The target was a nucleic acid-binding protein from Streptomyces.

Target sequence: MATTYDFPSDLLAGQEELHQVRAELSALLKRLPWSVEPLDGFSDENGWRKVERPASPGWSADEQAEVEKLRRRERELAVFVSTHRYWSEITGPDQVTARSELKRAHEDPARKTPPGNT

Starting antibody Fv, with heavy (HC) and light (LC) chains each numbered sequentially: VH: QVHLVQSGSELKKPGASVKVSCKASGYDFDAYIVKWVRQAPGQGLEWMGWIDELLDKPAYAQGFTGRFVFSLDTSVDTAFLEISSLKTEDTGIYYCATGEPDSAGQFFFFSGDTEVWGRGTLVTVSS VL: QSVLTQPPSASGTPGQSVNISCSGSSSNIRRSYFYWYQQLPGTAPKLLIYRNNKRASGVPDRFSGSKSDTSASLAISGLRSEDEADYYCATVDYRTRTMLFGGGTKLTVL

Computed backbone of the complex, before any changes:
């Protein structure tokens, strides 16, 4: 039987921002070249199988900084969420379930509105 | 920080399948690459590949592109290695490892100054 | 032919220094970073050196790494009995976007 958890509003807001940062980071990484530093491409025809890879221009300093900014925020939010004092109110198997429900809270329309901005 | 707990030893017959689990606890599992390494008895380390949790996209080393499948279940912070059609030469210890991506290195998916390893799962394939 | 070649064994006496070599055979690795791992008997590998010469967290400064062209070296100064282990170099194979390990070097401290 599922238990409904009354997550504190700051915890819900933190988890929601973590989801948003991860989505932004994922989209950025998918657009960036496969390597951070410039690397030559190659074509290996020495065997019975051809292997090709295009050259990578690497990431610009601005791109590296933006990824680092997002990863830093992601780490901050992950620490905030995982170490929130709310978890001390939950013990045993309920904590595992509650943490899983928090990770899915963004999928539940009834939970989407954090309290106001203070 | 991150701790990796791998599933217990497995004894299998050729042709069977096995699924090794690697459960993480800690703040940063969702931000890390999970790497898989095999070590046959009395042999060196062999890189099998990796899966990026953020991108949910595996990459396999040469020789591991067929019967080996990496997957993730982020709801329980667990990575999986499944080996199908087991052969006796699959006998060995299978390690999972994770760490922060090294964004300043040549490849985003490699660990920086910290790296955490599971204790390994012995898989024995014997007829 | 192996991409990364290490001597199968090395030895030293306590207090001495030892170098473990790692030689690459392909120009692909000329611009790749080298990594070094320690594996104590019966344990998982432990990262010692990343990006050629940077020590991982908690690694004593008597461990150091260097790279020249397609070759790398791990130096251990002030050798101690607890350094007796297998040591692996690794580099990136950018064709497959994975790591390649050397064959390993068994270090004996006499």
């Amino acid at each position: 039987m599922a238990t409904t958890y009354d997550f504190p509003s700051d915890l819900l807001a933190g988890q929601e921002e973590l989801h948003q940062v991860r989505a932004e980071l994922s989209a950025l990484l998918k657009r960036l070249p496969w390597s951070v530093e410039p690397l030559d491409g190659f074509s290996d025809e020495n065997g019975w199988r051809k292997v090709e890879r295009p050259a990578s221009p690497g990431w610009s300093a601005d791109e590296q900084a933006e990824v680092e900014k997002l990863r830093r925020r992601e780490r901050e939010l992950a620490v905030f969420v995982s170490t929130h004092r709310y978890w001390s109110e939950i013990t045993g198997p309920d904590q595992v379930t509650a943490r899983s429900e928090l990770k899915r809270a963004h999928e539940d329309p009834a939970r989407k509105t954090p309290p106001g901005n203070t | 920080q991150v701790h990796l707990v791998q599933s217990g030893s497995e004894l299998k017959k050729p042709g069977a399948s096995v699924k090794v689990s690697c459960k993480a606890s800690g703040y940063d599992f969702d931000a890390y690459i999970v790497k898989w390494v095999r070590q046959a008895p009395g042999q060196g380390l062999e890189w099998m590949g990796w899966i990026d949790e953020l991108l949910d996209k595996p990459a396999y080393a040469q020789g591991f592109t067929g019967r080996f499948v990496f997957s993730l279940d982020t709801s329980v912070d667990t990575a999986f290695l499944e080996i199908s059609s087991l052969k006796t030469e699959d006998t060995g210890i299978y390690y999972c490892a994770t760490g922060e991506p090294d964004s300043a290195g040549q490849f985003f998916f490699f660990s920086g100054d910290t790296e955490v390893w599971g204790r390994g799962t012995l898989v024995t394939v014997s007829s | 032919q192996s991409v990364l070649t290490q001597p199968p064994s090395a030895s030293g006496t306590p207090g001495q220094s030892v170098n473990i070599s790692c030689s690459g055979s392909s120009s692909n690795i000329r611009r790749s970073y080298f990594y070094w791992y320690q594996q104590l008997p019966g344990t998982a590998p432990k990262l010692l050196i990343y990006r050629n010469n940077k020590r991982a967290s908690g690694v004593p400064d008597r461990f150091s790494g260097s790279k020249s062209d397609t070759s790398a070296s791990l130096a251990i100064s002030g050798l101690r009995s607890e350094d007796e282990a297998d040591y692996y170099c690794a580099t990136v194979d950018y064709r497959t976007r994975t790591m390649l390990f050397g064959g390993g070097t068994k270090l004996t401290v006499l």

All the structures and outcomes here came from computer predictions assessed at the binding interface, and none was measured.

## Step 1: Two isoleucines

We began with HC S103I and HC Q106I, both in CDR-H3, and predicted affinity fell. Neither the starting design nor this variant could be placed reliably on the target, so contacts offered no explanation. The starting design remained the template, our best design so far.

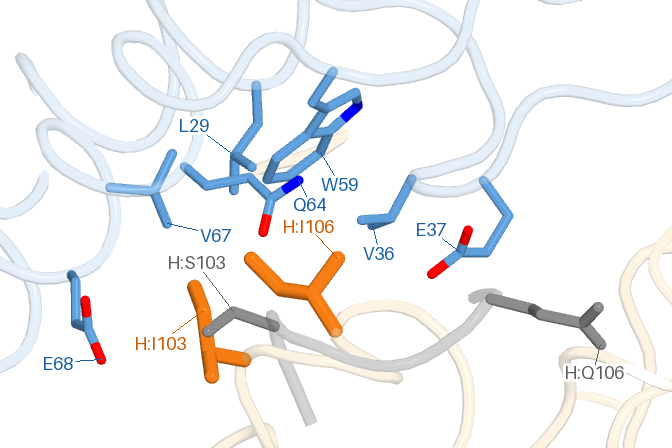
HC S103I and HC Q106I near target V36, E37, V67 and E68, with old side chains gray, new ones orange and target residues blue. In every panel, a dashed line is a polar contact in that particular model; the discussion ignores those that don't recur across predictions.

## Step 2: A swap in each chain

With HC S103T and LC R97L, predicted binding was improved, and a credible pose emerged. LC L97, in CDR-L3, rested against target W34 and R53, while HC T103 only grazed target V36, Q64, V67 and E68. Leucine plausibly suited a tryptophan and an arginine better than another positive charge did, but the swaps came together, so neither could claim the credit. Both entered the template.

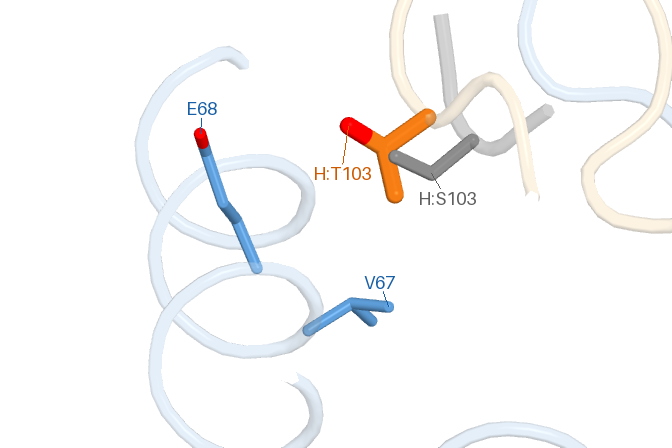
HC S103T beside target V67 and E68.

## Step 3: Two glutamines

Next came HC A104Q with LC T96Q, a pair that underperformed in silico. HC A104 had brushed target E37 and Q64, and LC T96 had brushed target R53. Neither glutamine found a lasting partner, so the extra length apparently bought nothing. We kept the template.

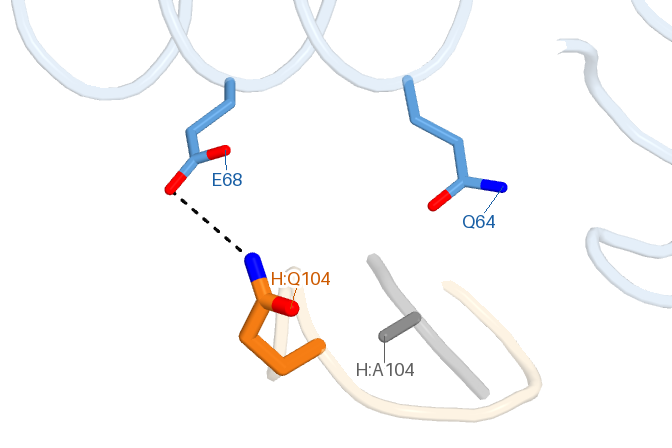
HC A104Q with target Q64 and E68.

## Step 4: A shorter amide

HC Q106N was predicted to be severely damaging. The glutamine had lain against target E37, its backbone hydrogen-bonded to the backbone of target V36. With a side chain just one methylene shorter, the pose became uncertain. Perhaps asparagine favored a different loop shape, disturbing that backbone pairing. Glutamine stayed.

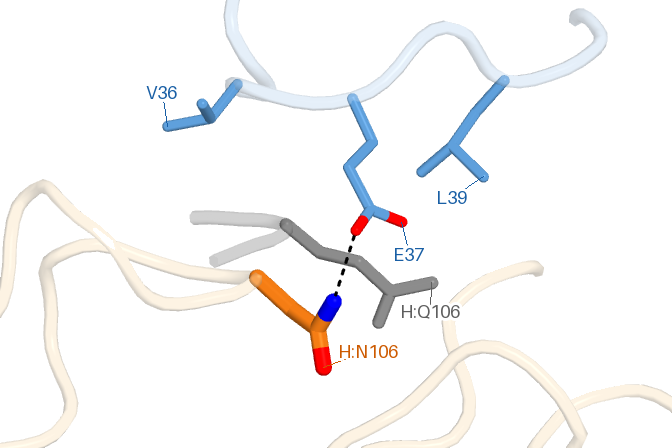
HC Q106N alongside target V36, E37 and L39.

## Step 5: Glycine to threonine

Next door, HC G105T sent predicted affinity sharply down. The glycine had only skimmed target V36 and E37, yet the threonine variant had no dependable pose. The loop may have needed glycine's small size or backbone freedom, and the template retained it.

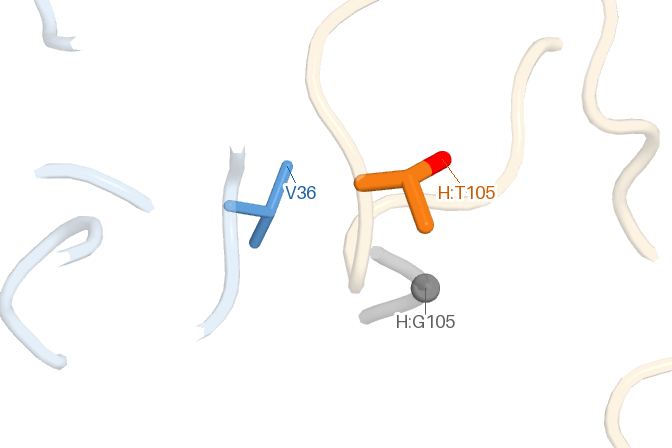
HC G105T near target V36, with the variant laid onto the template's pose.

## Step 6: Aspartate to phenylalanine

In CDR-H2, HC D52F raised predicted affinity. The aspartate had made no consistent contact, whereas phenylalanine packed against L29 on a target helix. Covering that hydrophobic side chain was the likely benefit. Elsewhere, HC D30 gained packing and a salt bridge with target R22, and the HC A31 backbone gained a hydrogen bond to target R71. This became the template.

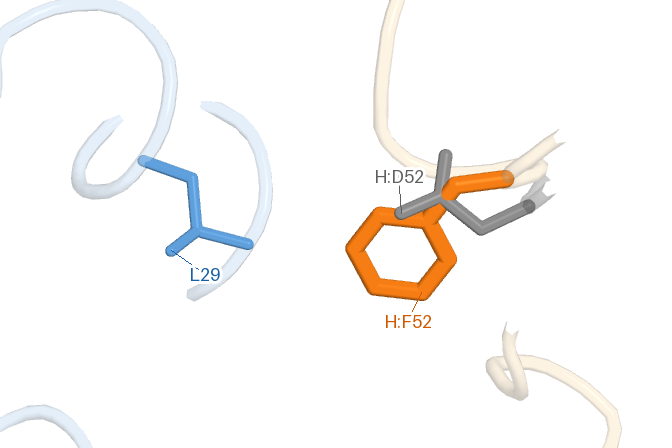
HC D52F beside target L29.

## Step 7: Serine and valine

HC P101S together with LC L97V reduced predicted binding. The serine exchanged proline's packing against target R71 for a hydrogen bond, and the shorter valine reached target W34 but no longer R53. HC L54 also lost target L29, and HC Q106 lost target L39. The new bond apparently could not repay the lost packing, and neither swap was kept.

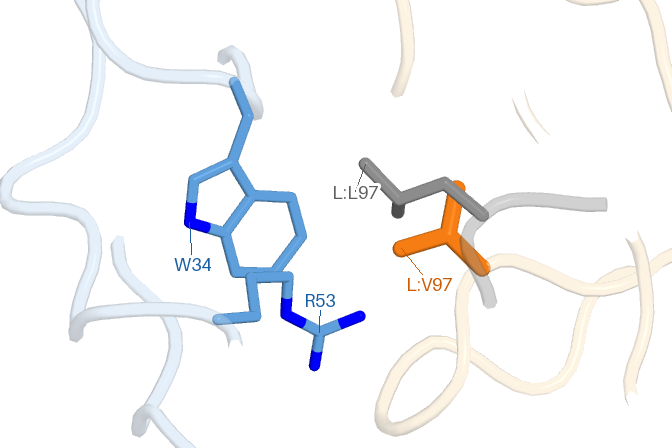
LC L97V with target W34 and R53, the old binder laid onto the new pose.

## Step 8: Two aromatic positions

The combination of HC F108Y and LC Y94L outperformed the template in silico. HC Y108 kept the phenylalanine's neighbors, target L29, W59 and V67. At LC 94, packing moved from target L39 to F42, while the backbone hydrogen bond to target R53 survived. The backbone of framework residue HC S75 also gained a hydrogen bond to target S100. We could not tell which swap mattered more, and both went forward.

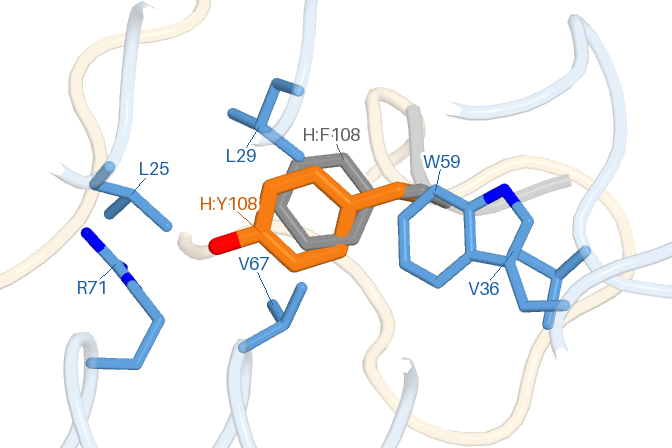
HC F108Y among target L25, L29, V36, W59, V67 and R71.

## Step 9: Threonine to tyrosine

HC T103Y was predicted to be advantageous. Threonine had scarcely reached target E68, but tyrosine lay against target L29, W59, V67 and R71, suggesting that its ring filled a largely hydrophobic space. LC L94 also picked up target W34. There were costs: HC Y108 lost target V67, LC R95 lost target D44, and LC R31 gave up its salt bridge with target D40. The tyrosine joined the template.

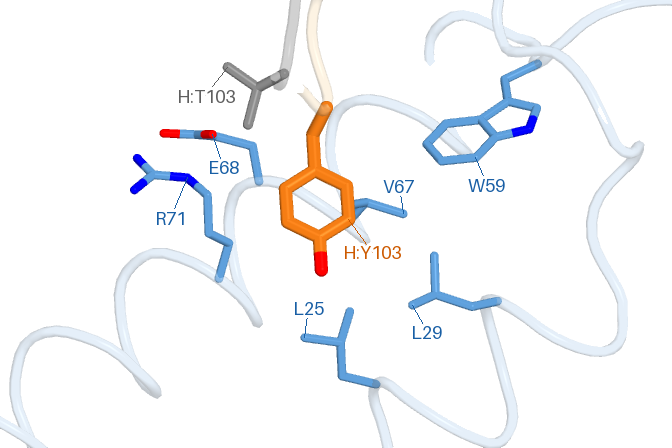
HC T103Y among target L25, L29, W59, V67, E68 and R71.

## Step 10: Replacing two rings

After HC Y27D and HC F107L, predicted binding was essentially unchanged. HC 27 lost a faint contact with target S82, and HC L107 held target W34 and S35 but not L39. LC L94 also let go of target W34, and LC R95 of target V51. The contacts did not explain why these losses cost so little. The template stood.

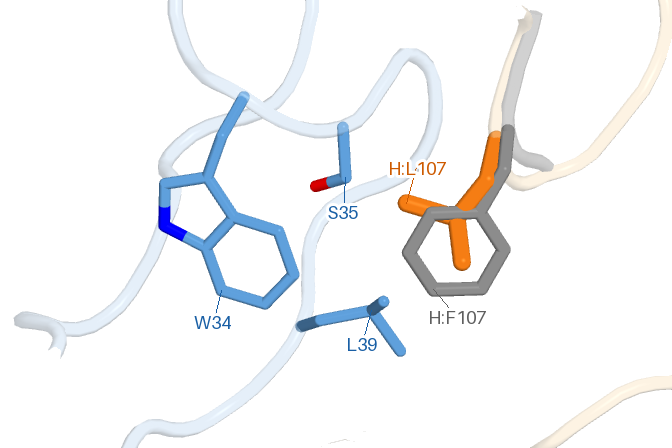
HC F107L with target W34, S35 and L39.

## Step 11: CDR-H1 and CDR-H2

With HC A31Y and HC L55Q, predicted affinity fell steeply. The alanine had sat against target E74, and the leucine had lightly touched target L29 and K30. The variant could not be positioned with confidence. Tyrosine may have crowded the target helix, though the glutamine could equally have been responsible. Both were dropped.

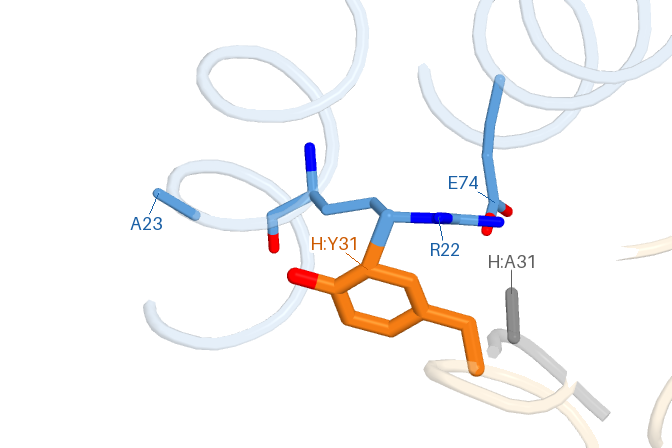
HC A31Y near target R22, A23 and E74.

## Step 12: Phenylalanine and glycine

Pairing HC Q106F with LC L97G was predicted to be damaging. HC F106 preserved the backbone bond to target V36 and the packing against L39. LC G97, however, lost hold of target W34 and R53, and LC L94 came away from target W34 and F42. That pointed toward the glycine without isolating it. Neither swap was adopted.

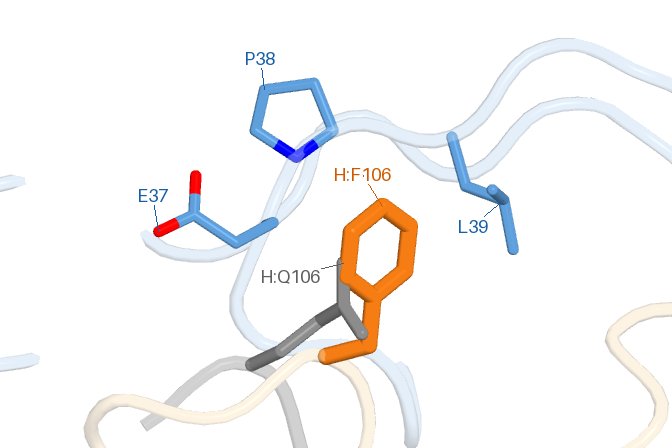
HC Q106F alongside target E37, P38 and L39.

## Step 13: A charge in CDR-L3

On its own, LC L97E underperformed in silico. Glutamate still packed against target R53 and even formed a salt bridge with it, but leucine's contact with target W34 disappeared. HC Q106 lost its backbone bond to target V36 and its packing with L39, and HC D56 stopped packing against target K30. New contacts from HC L55 and HC E100 apparently did not compensate. Hydrophobic cover seemed worth more here than a charge pair, so leucine stayed.

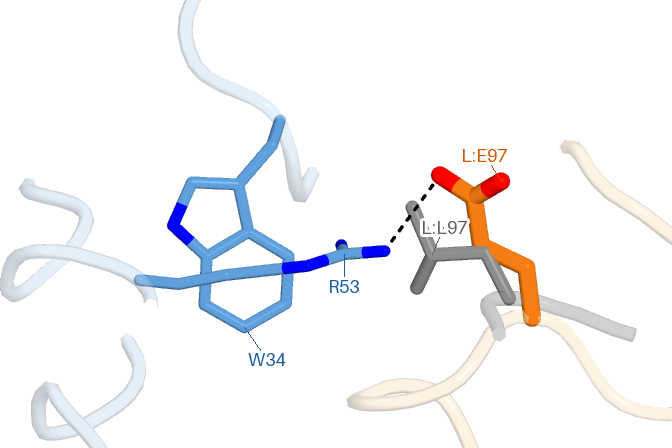
LC L97E beside target W34 and R53.

## Step 14: Alanine to serine

HC A31S was predicted to be tolerated. Alanine's packing against target E74 gave way to hydrogen bonds with target R22 and E74. Those bonds may only have repaid the cost of stripping water from the hydroxyl. The template kept alanine.

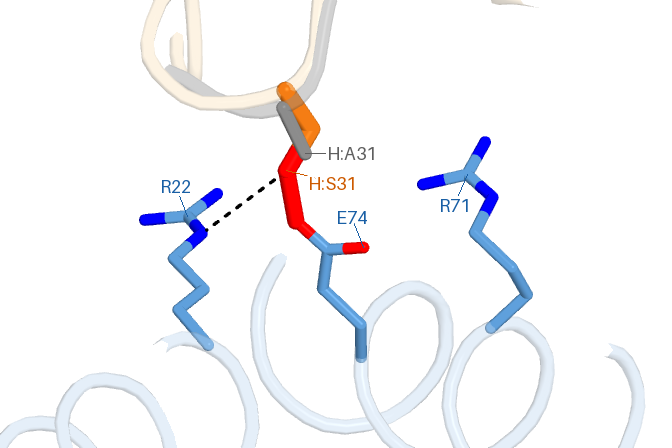
HC A31S with target R22, R71 and E74.

## Step 15: Moving a branch

LC L94I left predicted binding about the same. Like leucine, isoleucine met target W34 and F42 and made the backbone bond to target R53, although LC R95 lost target V51. The exact branching seemed unimportant, and we stayed with leucine.

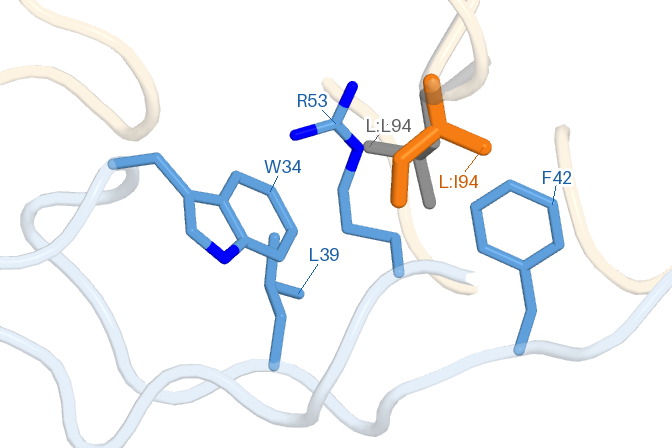
LC L94I among target W34, L39, F42 and R53.

## Step 16: Leucine to tryptophan

HC L55W greatly reduced predicted binding. Tryptophan packed against target L29, where leucine had only brushed L29 and K30, while HC Q106 lost target L39. The bulky ring may have nudged the binder out of position, but the contacts alone did not explain so large a drop. The swap was set aside.

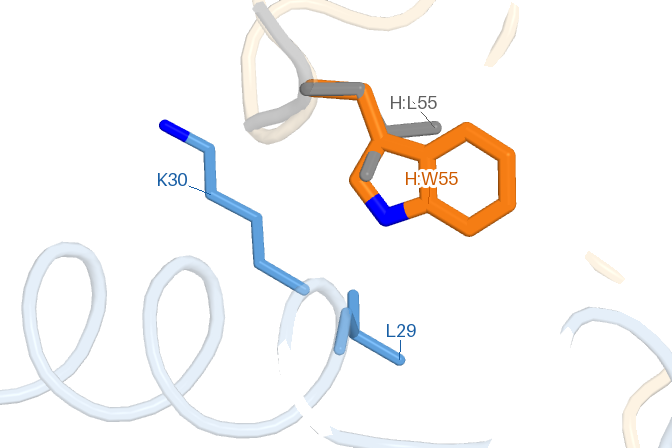
HC L55W beside target L29 and K30.

## Step 17: Leucine to methionine

With LC L94M, predicted affinity hardly moved. Methionine preserved the packing against target W34 and F42 and the backbone bond to target R53. LC R31 regained its salt bridge with target D40, but LC R95 approached the like-charged target R49, and those effects may have cancelled. The template was unchanged.

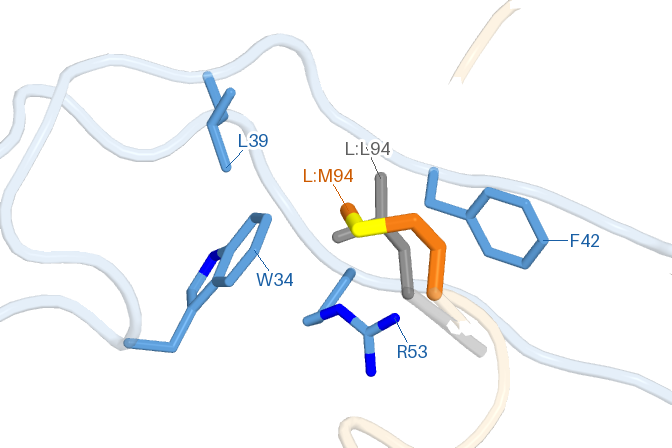
LC L94M among target W34, L39, F42 and R53.

## What the target wanted

The best design overall came from step 9. It carried HC D52F, HC S103Y, HC F108Y, LC Y94L and LC R97L, and it far outperformed the start in silico.

Final sequence: VH: QVHLVQSGSELKKPGASVKVSCKASGYDFDAYIVKWVRQAPGQGLEWMGWIFELLDKPAYAQGFTGRFVFSLDTSVDTAFLEISSLKTEDTGIYYCATGEPDYAGQFYFFSGDTEVWGRGTLVTVSS VL: QSVLTQPPSASGTPGQSVNISCSGSSSNIRRSYFYWYQQLPGTAPKLLIYRNNKRASGVPDRFSGSKSDTSASLAISGLRSEDEADYYCATVDLRTLTMLFGGGTKLTVL

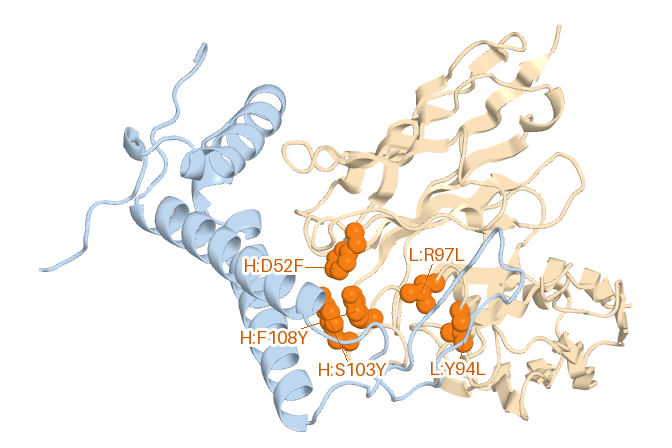
The whole final complex, with the target pale blue, the binder pale orange and side chains that differ from the start as orange spheres.

The predictions favored covering two hydrophobic patches. Around target L29, W59 and V67, that meant aromatic rings at HC 52, 103 and 108, supported by HC L54. Around target W34 and F42, it meant leucine at LC 97 and leucine, isoleucine or methionine at LC 94. Beside them sat HC F107, where leucine was tolerated within a paired swap.

Polar contacts completed the modelled interface. The HC Q106 backbone paired with target V36, and the LC L94 and LC R95 backbones bonded to target R53. Acidic side chains met the target's basic ones: HC D28 and D30 with target R22 and K103, HC D77 with target K103, HC D56 with target K30, and HC E100 with target R75.

The predictions also favored keeping glycine at HC 105, glutamine at HC 106, leucine at HC 55 and a small residue at HC 31. They argued most strongly against threonine at HC 105, asparagine at HC 106 and tryptophan at HC 55, and they discouraged giving up the contact between LC 97 and target W34, even for a salt bridge.